How does a small protein grip a surface where lysines and arginines sit among acidic side chains, with the odd aromatic ring between them? Each charge a binder brings may find a partner or a rival, and burying it means stripping away its water. This is the problem posed by a nucleic acid-binding protein from Syntrophomonadaceae, and the binder here is a nanobody.

Target: MFNYNEFYWQKINKNELFMQYCSPCKCFVFYPRERCPHCLKSTLEWKKMSGKGRIYSYTTVHVSSLPDFDNKTPYIYAIVELDEGPRMPTNIYNCSPETVSVDMPVKLDFIERNDKKLPIFVPFFELEK

Starting nanobody: QVQLVESGGGLVRTGGSLRLSCAASGSIVDMGSVKWYRQAPGLQREWIATIRISGRPSYASSVEGRFTGSRENEETVYLYLNNLEPEDTAVYYCEVYDLNDGVDYWGQGTQVTVSS

In silico complex, binder last:
């Protein structure tokens, strides 16, 4: 069985975000899988994402029981909607809890934790591109 | 090789309307998100709209309610400019993210001039 999850993380380790795309349905799928969940056909192809998007929703975590975040509070957990359409869970860095907002433009970046890279997002204004 | 052409600019009176287009041609293009920018004389380039693959748009506050973006097909996106004001005078550019190569492409721009 091809390990679709392994491909995703291999690209993350190279500072690239890939998602599967179904051309007939014109939709992206975030969680790696064999078949498009809409048409049920083997139409999915890996596409490199632009890394640009907007905050769809967020929450500020002031107290965390997670080991990697026990001294990183407050931090921002968010759902980011990429310009291509799909949404993904992530953290927002370089942004204070007082300035974060829905629809705030953000761009992809990466951090290392325990010898693994993780995708995160930072504030991004289109003029800074 | 992707080639982008903006068109539809021109001279219009205050309160008028224009339809801009951004069309891709040449090599096979898998047009991802399309963004519209404008640059007025002496000012920095300003993001004004993003048209997603689904066709769902996002707008800058300066144009929301007046401009409408839509995806015509896989190679063409429109931006409808309504209730134009002299402050909308600028060169309008489209930027296309090509899903085939993961690269952003820009058009040459189209001039919009709004007279009093």
């Amino acid at each position: 069985m091809f390990n679709y999850n392994e491909f995703y993380w291999q690209k993350i380790n190279k500072n690239e975000l890939f998602m599967q795309y179904c051309s007939p349905c014109k939709c992206f799928v975030f969680y790696p899988r064999e078949r498009c969940p809409h048409c049920l056909k083997s139409t999915l192809e890996w596409k490199k994402m632009s890394g640009k998007g907007r905050i769809y929703s967020y929450t500020t975590v002031h107290v965390s029981s997670l080991p990697d975040f026990d001294n990183k509070t407050p931090y921002i957990y968010a759902i980011v909607e990429l310009d291509e359409g799909p949404r993904m869970p992530t953290n927002i860095y370089n942004c204070s809890p007082e300035t974060v907002s829905v629809d705030m433009p953000v761009k992809l970046d990466f951090i290392e934790r325990n010898d693994k890279k993780l995708p995160i997002f930072v504030p991004f204004f289109e003029l800074e591109k | 090789q992707v080639q982008l052409v903006e068109s539809g600019g021109g001279l219009v009176r205050t309160g008028g309307s224009l339809r801009l287009s951004c069309a891709a041609s040449g090599s096979i293009v898998d047009m991802g998100s399309v963004k519209w920018y404008r640059q007025a004389p002496g000012l920095q380039r300003e993001w004004i709209a993003t048209i997603r693959i689904s066709g769902r748009p996002s707008y800058a506050s300066s144009v929301e309610g007046r401009f409408t973006g839509s995806r015509e097909n896989e190679e063409t996106v429109y931006l409808y400019l309504n209730n134009l004001e002299p402050e909308d005078t600028a060169v309008y550019y489209c930027e296309v993210y090509d899903l085939n190569d993961g690269v952003d492409y820009w058009g040459q721009g189209t001039q919009v001039t709004v007279s009093s």

Nothing here has been made or measured: all structures and binding effects are computed. Residues are numbered sequentially along each chain, not by an antibody scheme. Every edit is in the binder, and each mutant is compared with the template, the best design so far.

## Mutant 1

Q: How do S33A and S54V look for predicted binding?

A: Promising: modelled binding improves. In CDR1, alanine rests against target D83 as serine did. In CDR2, S54 has no lasting contact, whereas valine grazes target K26, E84 and G85. Trading hydroxyls for nonpolar groups may make this patch easier to bury, although binder D104 loses its salt bridge to target K52. Both edits enter the template.

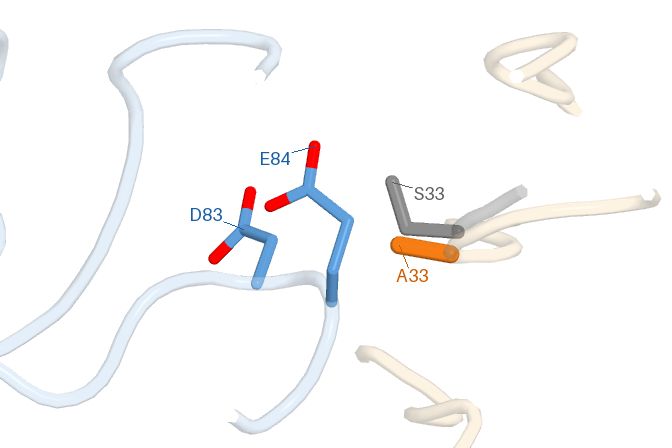
S33A beside target D83 and E84, with the old side chain gray, the new one orange and target residues blue. Each close-up shows one of several predicted models, with close polar atoms joined by dashes; the text goes by what most predictions agree on, which may be fewer bonds.

## Mutant 2

Q: Are I53P and L99F predicted to weaken or strengthen binding?

A: Neither; it holds about steady. Proline in CDR2 gives up isoleucine's packing against target F28 and E84, only brushing D83 and E84. Phenylalanine in CDR3 keeps leucine's contacts with target Y21, F28 and K47 and adds E84. Loss and gain may cancel. The template stays.

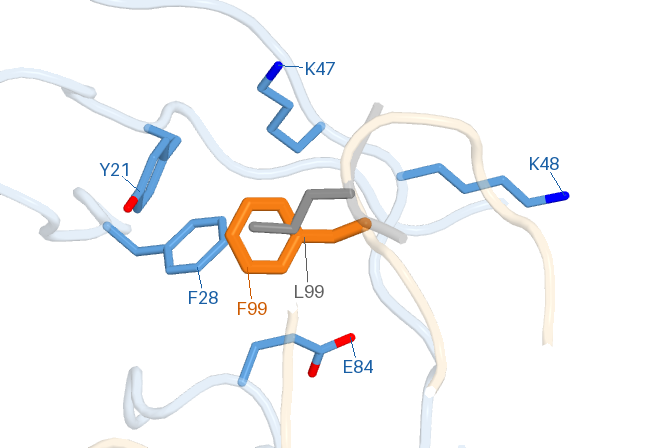
L99F with target Y21, F28, K47, K48 and E84.

## Mutant 3

Q: Is the Y97F, L99Y mutant worth pursuing for binding?

A: No, it is predicted to bind far worse, and no reliable complex emerges. In the template, CDR3's Y97 lies along target K48, M49 and S50 and hydrogen-bonds to the backbone of K48 and M49. Phenylalanine lacks the hydroxyl for this, while L99Y adds one beside target Y21 and F28. Either edit could be responsible, and neither is kept.

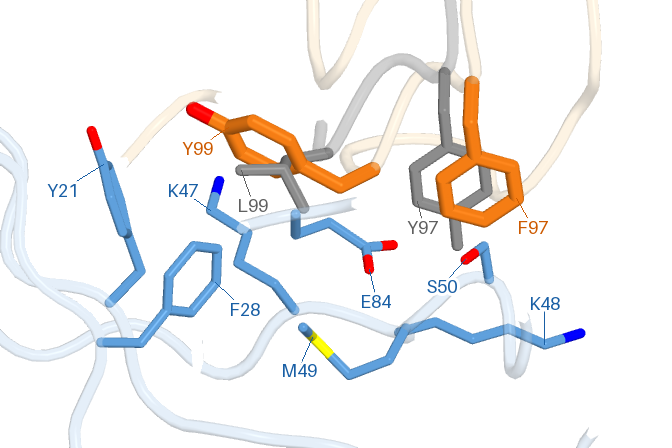
Y97F and L99Y among target Y21, F28, K47, K48, M49, S50 and E84.

## Mutant 4

Q: Do D30I and M31I enhance predicted binding?

A: No, they reduce it sharply, leaving the placement uncertain. Isoleucine cannot reproduce the salt bridge from CDR1's D30 to target K47. Binder M31 has no persistent contact to lose, though a branched replacement might disturb the loop. Both are dropped.

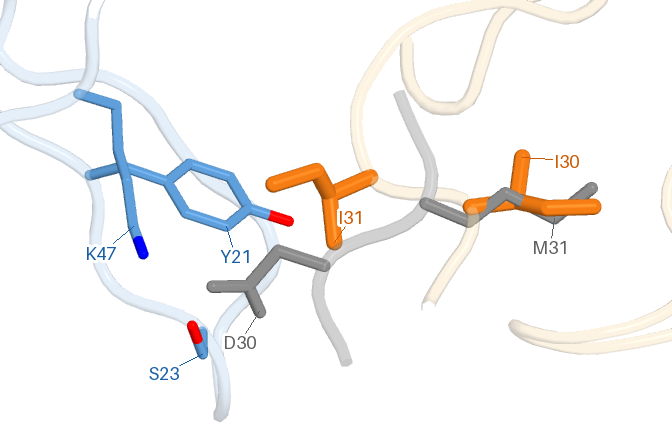
D30I and M31I laid onto the template's pose, near target Y21, S23 and K47.

## Mutant 5

Q: What do I53V and Y97R do to predicted affinity?

A: They lower it greatly, and the model finds no convincing fit. Valine shortens a side chain that touches target F28 and E84. Arginine replaces the tyrosine ring with a positive charge near target K48, plausibly the greater disruption. The template is unchanged.

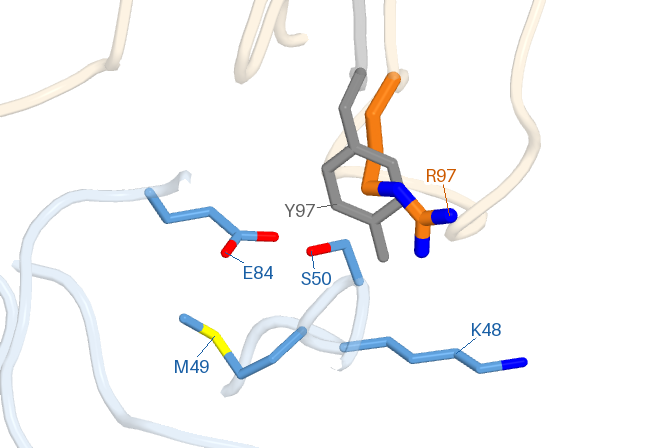
Y97R beside target K48, M49, S50 and E84.

## Mutant 6

Q: Following I53N and Y97T, how does modelled binding compare with the template's?

A: It is far worse, with no dependable pose. Asparagine brings a polar amide to the contact with target F28. Threonine has a hydroxyl but is probably too short to reach the target backbone as tyrosine does. Neither edit carries forward.

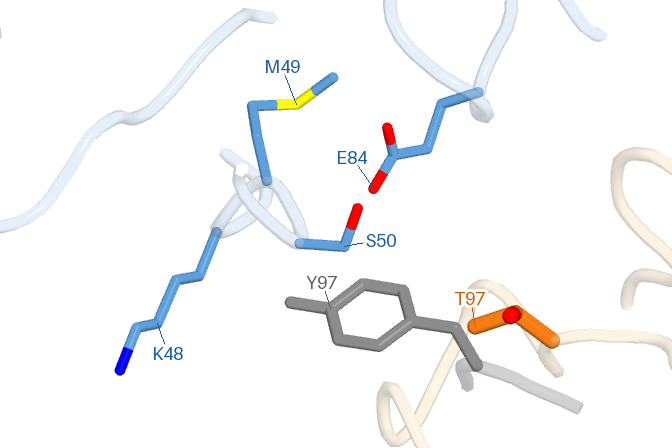
Y97T with target K48, M49, S50 and E84.

## Mutant 7

Q: How do S58G and D104L look for predicted binding?

A: Poor; it deteriorates steeply. Glycine in CDR2 loses serine's faint contact with target R54, and leucine in CDR3 skims target K52 just as aspartate does. These small contact changes do not explain so large a drop. The template stands.

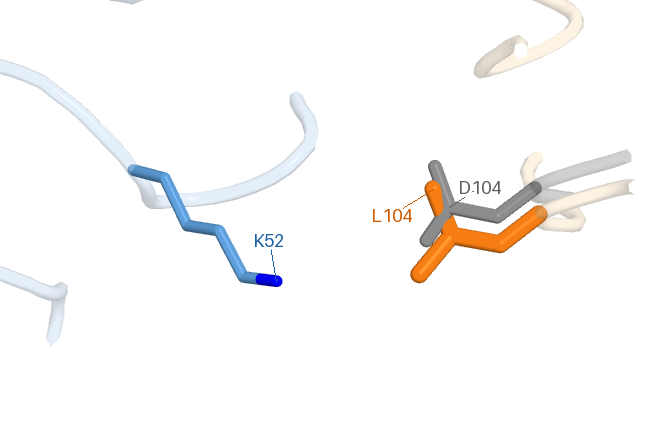
D104L next to target K52.

## Mutant 8

Q: Do D30S and A33P weaken or strengthen binding in the model?

A: They weaken it greatly. Serine forfeits the salt bridge to target K47. Proline presses against target E84 as well as D83, but binder Y97 loses its packing with target K48, and binder L99 with target Y21 and K47. The missing charge or a stiffer CDR1 may unsettle the neighboring CDR3. Both edits are discarded.

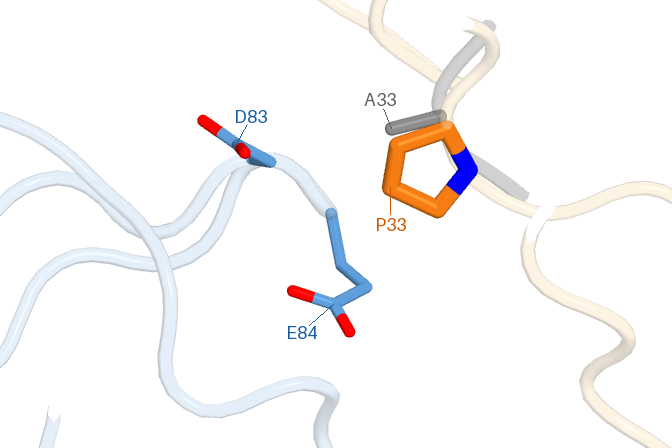
A33P against target D83 and E84.

## Mutant 9

Q: Is the mutant with R52V and D104I worth pursuing?

A: No, it is expected to bind much worse, and its position cannot be trusted. In the template, CDR2's R52 lies across target E81, D83 and G85 and forms a salt bridge with E81, despite the nearby positive charge of target R54. Valine has neither the reach nor the charge. Binder D104 has only a marginal contact with target K52, but its edit may contribute too. Neither is retained.

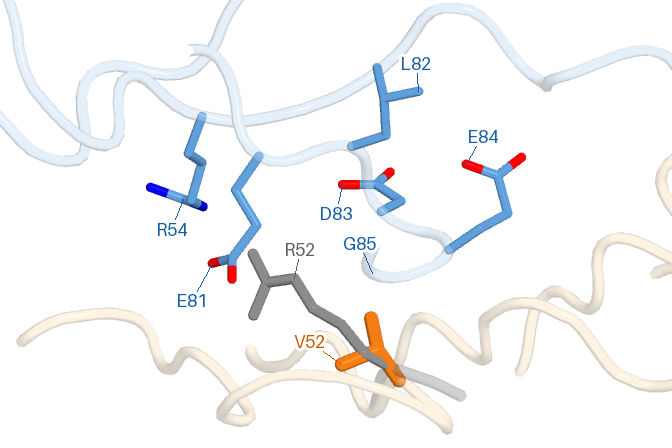
R52V laid onto the template's pose, with target R54, E81, L82, D83, E84 and G85.

## Mutant 10

Q: Does pairing A33G with K35N enhance predicted binding?

A: Yes, it enhances it. In CDR1, K35 forms a salt bridge with target D83 but sits close to the like-charged target K52. Asparagine hydrogen-bonds to D83 without that repulsion, while glycine only brushes D83 and E84. Binder E95 and D104 gain salt bridges to target K52, and binder I53 reaches target Y21. Relief of charge crowding is a plausible cause, though the edits are not separated. Both join the template.

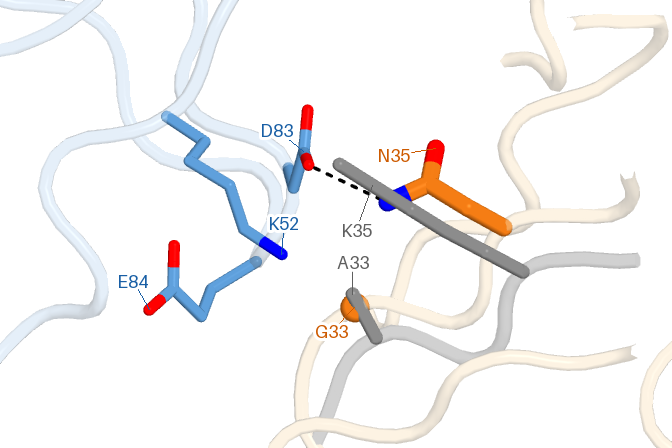
K35N and A33G near target K52, D83 and E84.

## Mutant 11

Q: What do I53A and E95L do to computed affinity?

A: They raise it. Alanine gives up contact with target Y21 and F28 and settles against E84. Binder V54 takes over both the F28 packing and the backbone-to-backbone hydrogen bond with target E84, suggesting that a smaller neighbor lets CDR2 reseat. In CDR3, leucine only grazes target K52, so the gain comes despite losing glutamate's salt bridge. This pair makes the new template.

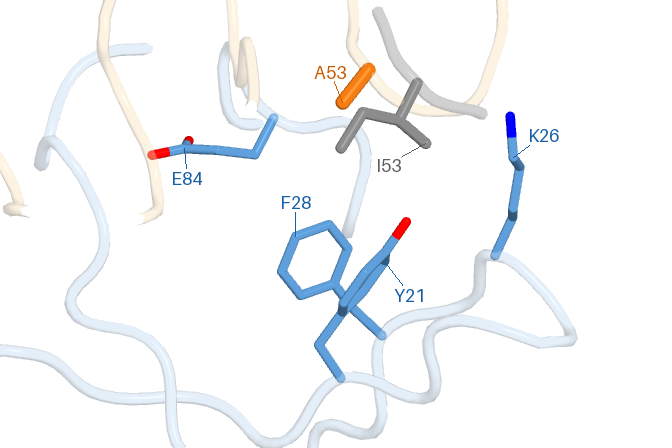
I53A with target Y21, K26, F28 and E84.

## Mutant 12

Q: After V54L and R56Q, how is the binder predicted to compare with the template?

A: It binds far worse in the model, and its pose shifts. The template's V54 holds target F28 and E84, and R56, also in CDR2, forms salt bridges with target E81 and D103. Neither replacement keeps a stable contact, and binder R52 and A53 lose packing with target D83 and E84, respectively. Extra bulk, lost charge or both may dislodge the loop. The edits are set aside.

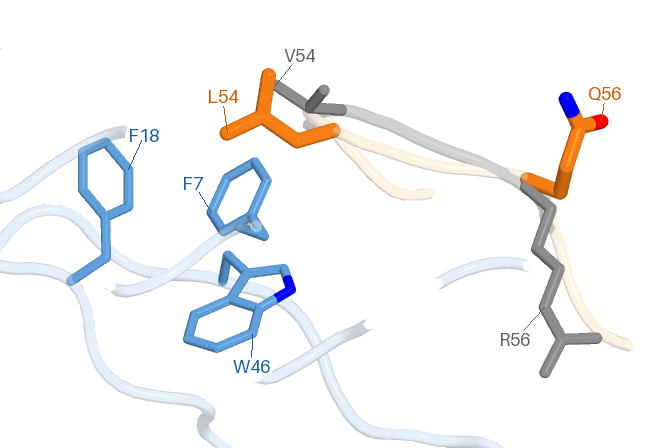
V54L and R56Q, with the old binder laid onto the new pose and target F7, F18 and W46 drawn.

## Mutant 13

Q: How do G33R and R56K look for modelled binding?

A: Poor; it falls a long way. Arginine at 33 gains a salt bridge to target D83, but binder T50 loses contact with that residue, and binder R52 loses its hydrogen bond to the backbone of target L82. Lysine at 56 keeps the charge yet holds neither target E81 nor D103, hinting that arginine's reach and forked tip matter. The template remains.

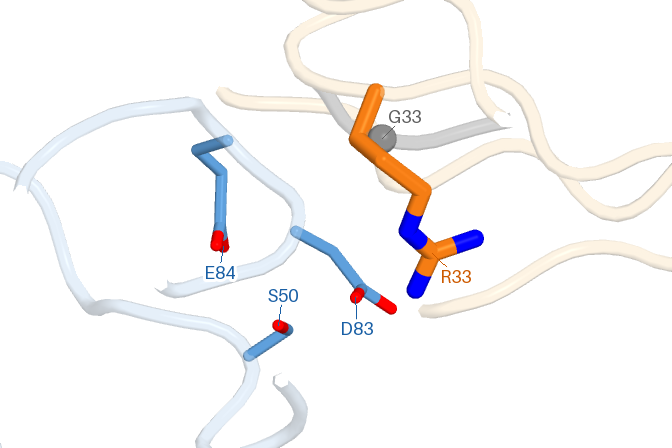
G33R beside target S50, D83 and E84.

## Mutant 14

Q: Are S58N and L99N expected to weaken or strengthen binding?

A: Neither; it stays about level. Position 58 swaps a glancing contact with target R54 for one with E81. Asparagine at 99 keeps target F28 and trades packing with K47 for hydrogen bonds to E84 and the K48 backbone. Lost packing by binder T50, A53 and V54 may offset these gains. The edits are not adopted.

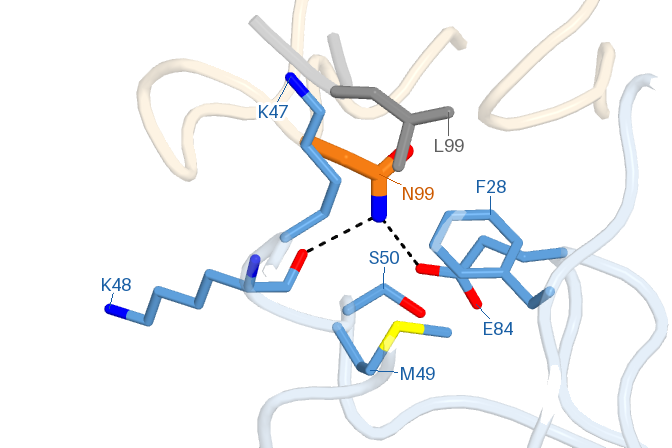
L99N among target F28, K47, K48, M49, S50 and E84.

## Mutant 15

Q: Is the N35H, Y97L mutant worth pursuing for binding?

A: No, predicted binding is much poorer, with no credible arrangement. Histidine puts a bulkier ring where asparagine hydrogen-bonds to target D83. Leucine could offer some packing, but its side chain cannot bond to the backbone of target K48 as tyrosine's does. Both are left behind.

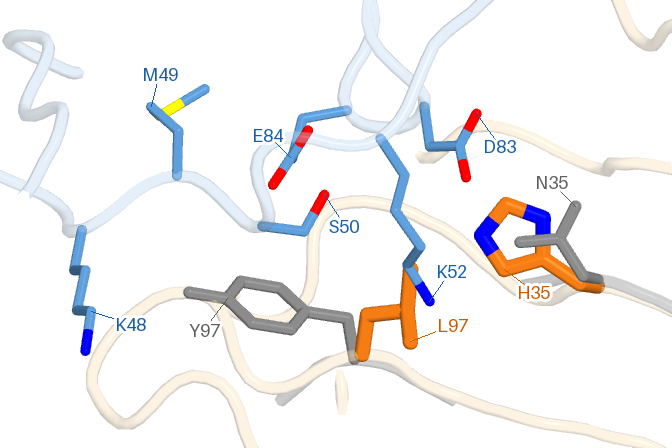
Y97L and N35H laid onto the template's pose, near target K48, M49, S50, K52, D83 and E84.

## Mutant 16

Q: Do V54H and L95M enhance binding in the model?

A: No, they reduce it greatly. Histidine abandons target F28 and E84 to lie against K26 and bond to its backbone. Methionine loses leucine's light touch on target K52, and binder N35 no longer hydrogen-bonds to target D83. As with V54L, a larger residue at 54 seems unable to sit where valine does. The template holds.

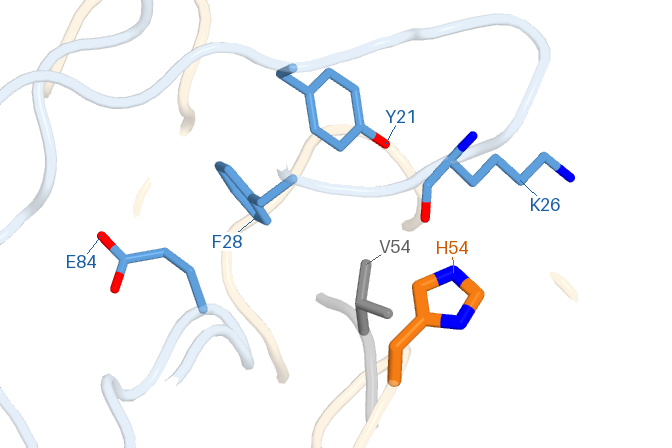
V54H with target Y21, K26, F28 and E84.

## Mutant 17

Q: What do I51H and Y97E do to predicted affinity?

A: They lower it markedly, and the binder docks differently. Histidine in CDR2 loses a slight contact with target D83. Glutamate leaves the K48 to S50 stretch of the target, forming hydrogen bonds with Y21, S23 and K47 and a salt bridge with K26. These belong to another pose and apparently cannot make up for the original one. Neither edit is kept.

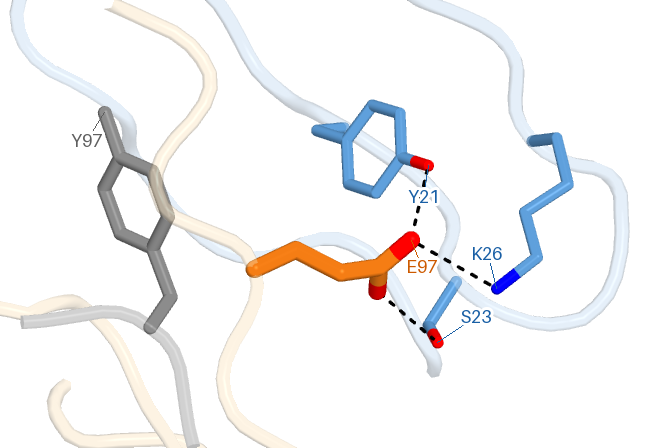
Y97E near target Y21, S23 and K26, with the old binder laid onto the new pose.

## Mutant 18

Q: Following R56H and Y97H, how does predicted binding compare with the template's?

A: It is far worse, and no trustworthy pose is found. Histidine is short and mostly neutral, so it is unlikely to replace arginine's salt bridges to target E81 and D103, or to match tyrosine's reach toward the K48 backbone. Both edits are dropped.

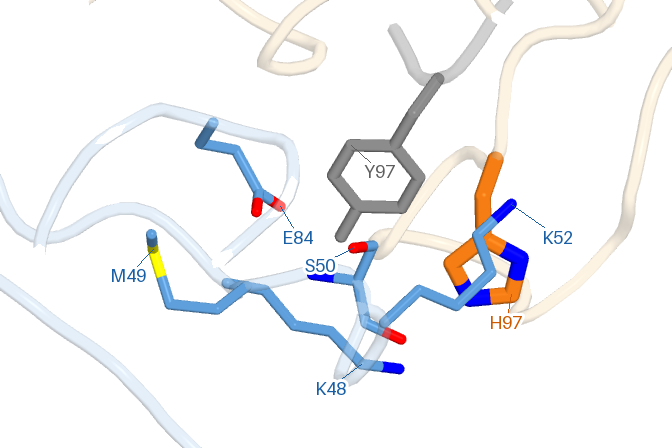
Y97H laid onto the template's pose, beside target K48, M49, S50, K52 and E84.

## What the target wants

The best design is mutant 11, which differs from the start by S33G, K35N, I53A, S54V and E95L. It is predicted to bind far better than the start, with a confidently modelled interface.

Final nanobody: QVQLVESGGGLVRTGGSLRLSCAASGSIVDMGGVNWYRQAPGLQREWIATIRAVGRPSYASSVEGRFTGSRENEETVYLYLNNLEPEDTAVYYCLVYDLNDGVDYWGQGTQVTVSS

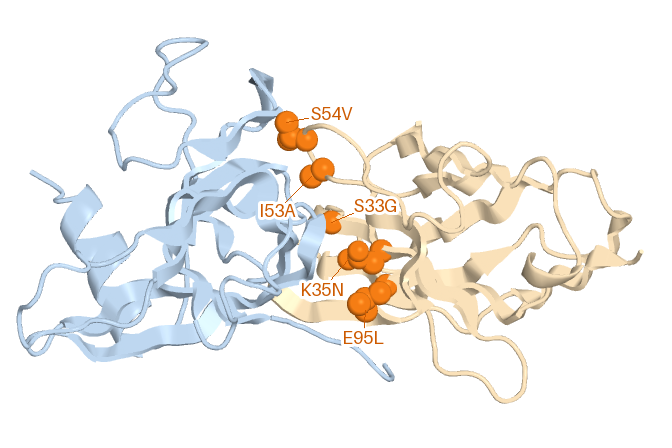
The final complex, with the target pale blue, the binder pale orange and the side chains that differ from the start as orange spheres.

Because edits always come in pairs, preferences at single positions are inferences. The predictions most consistently favor tyrosine at binder 97, with its ring along target K48 to S50 and its hydroxyl bonded to the backbone. They also favor arginines at binder 52 and 56, facing target E81 and, for 56, D103. Small residues at binder 33 and 53, a neutral asparagine at 35 and a compact valine at 54 suit target D83, E84 and F28.

Around this core, framework Y37 and W47 meet target E126 and R54, and binder E74 and D104 pair with target K26 and K52. Binder 99 tolerates leucine, phenylalanine or asparagine against target F28, and 95 need not be charged.

The predictions argue against replacing binder Y97 or either arginine, enlarging 33 or 54, and removing the acids at 30 and 104. A new salt bridge is no guarantee of better modelled binding when it comes at the cost of the contacts around it.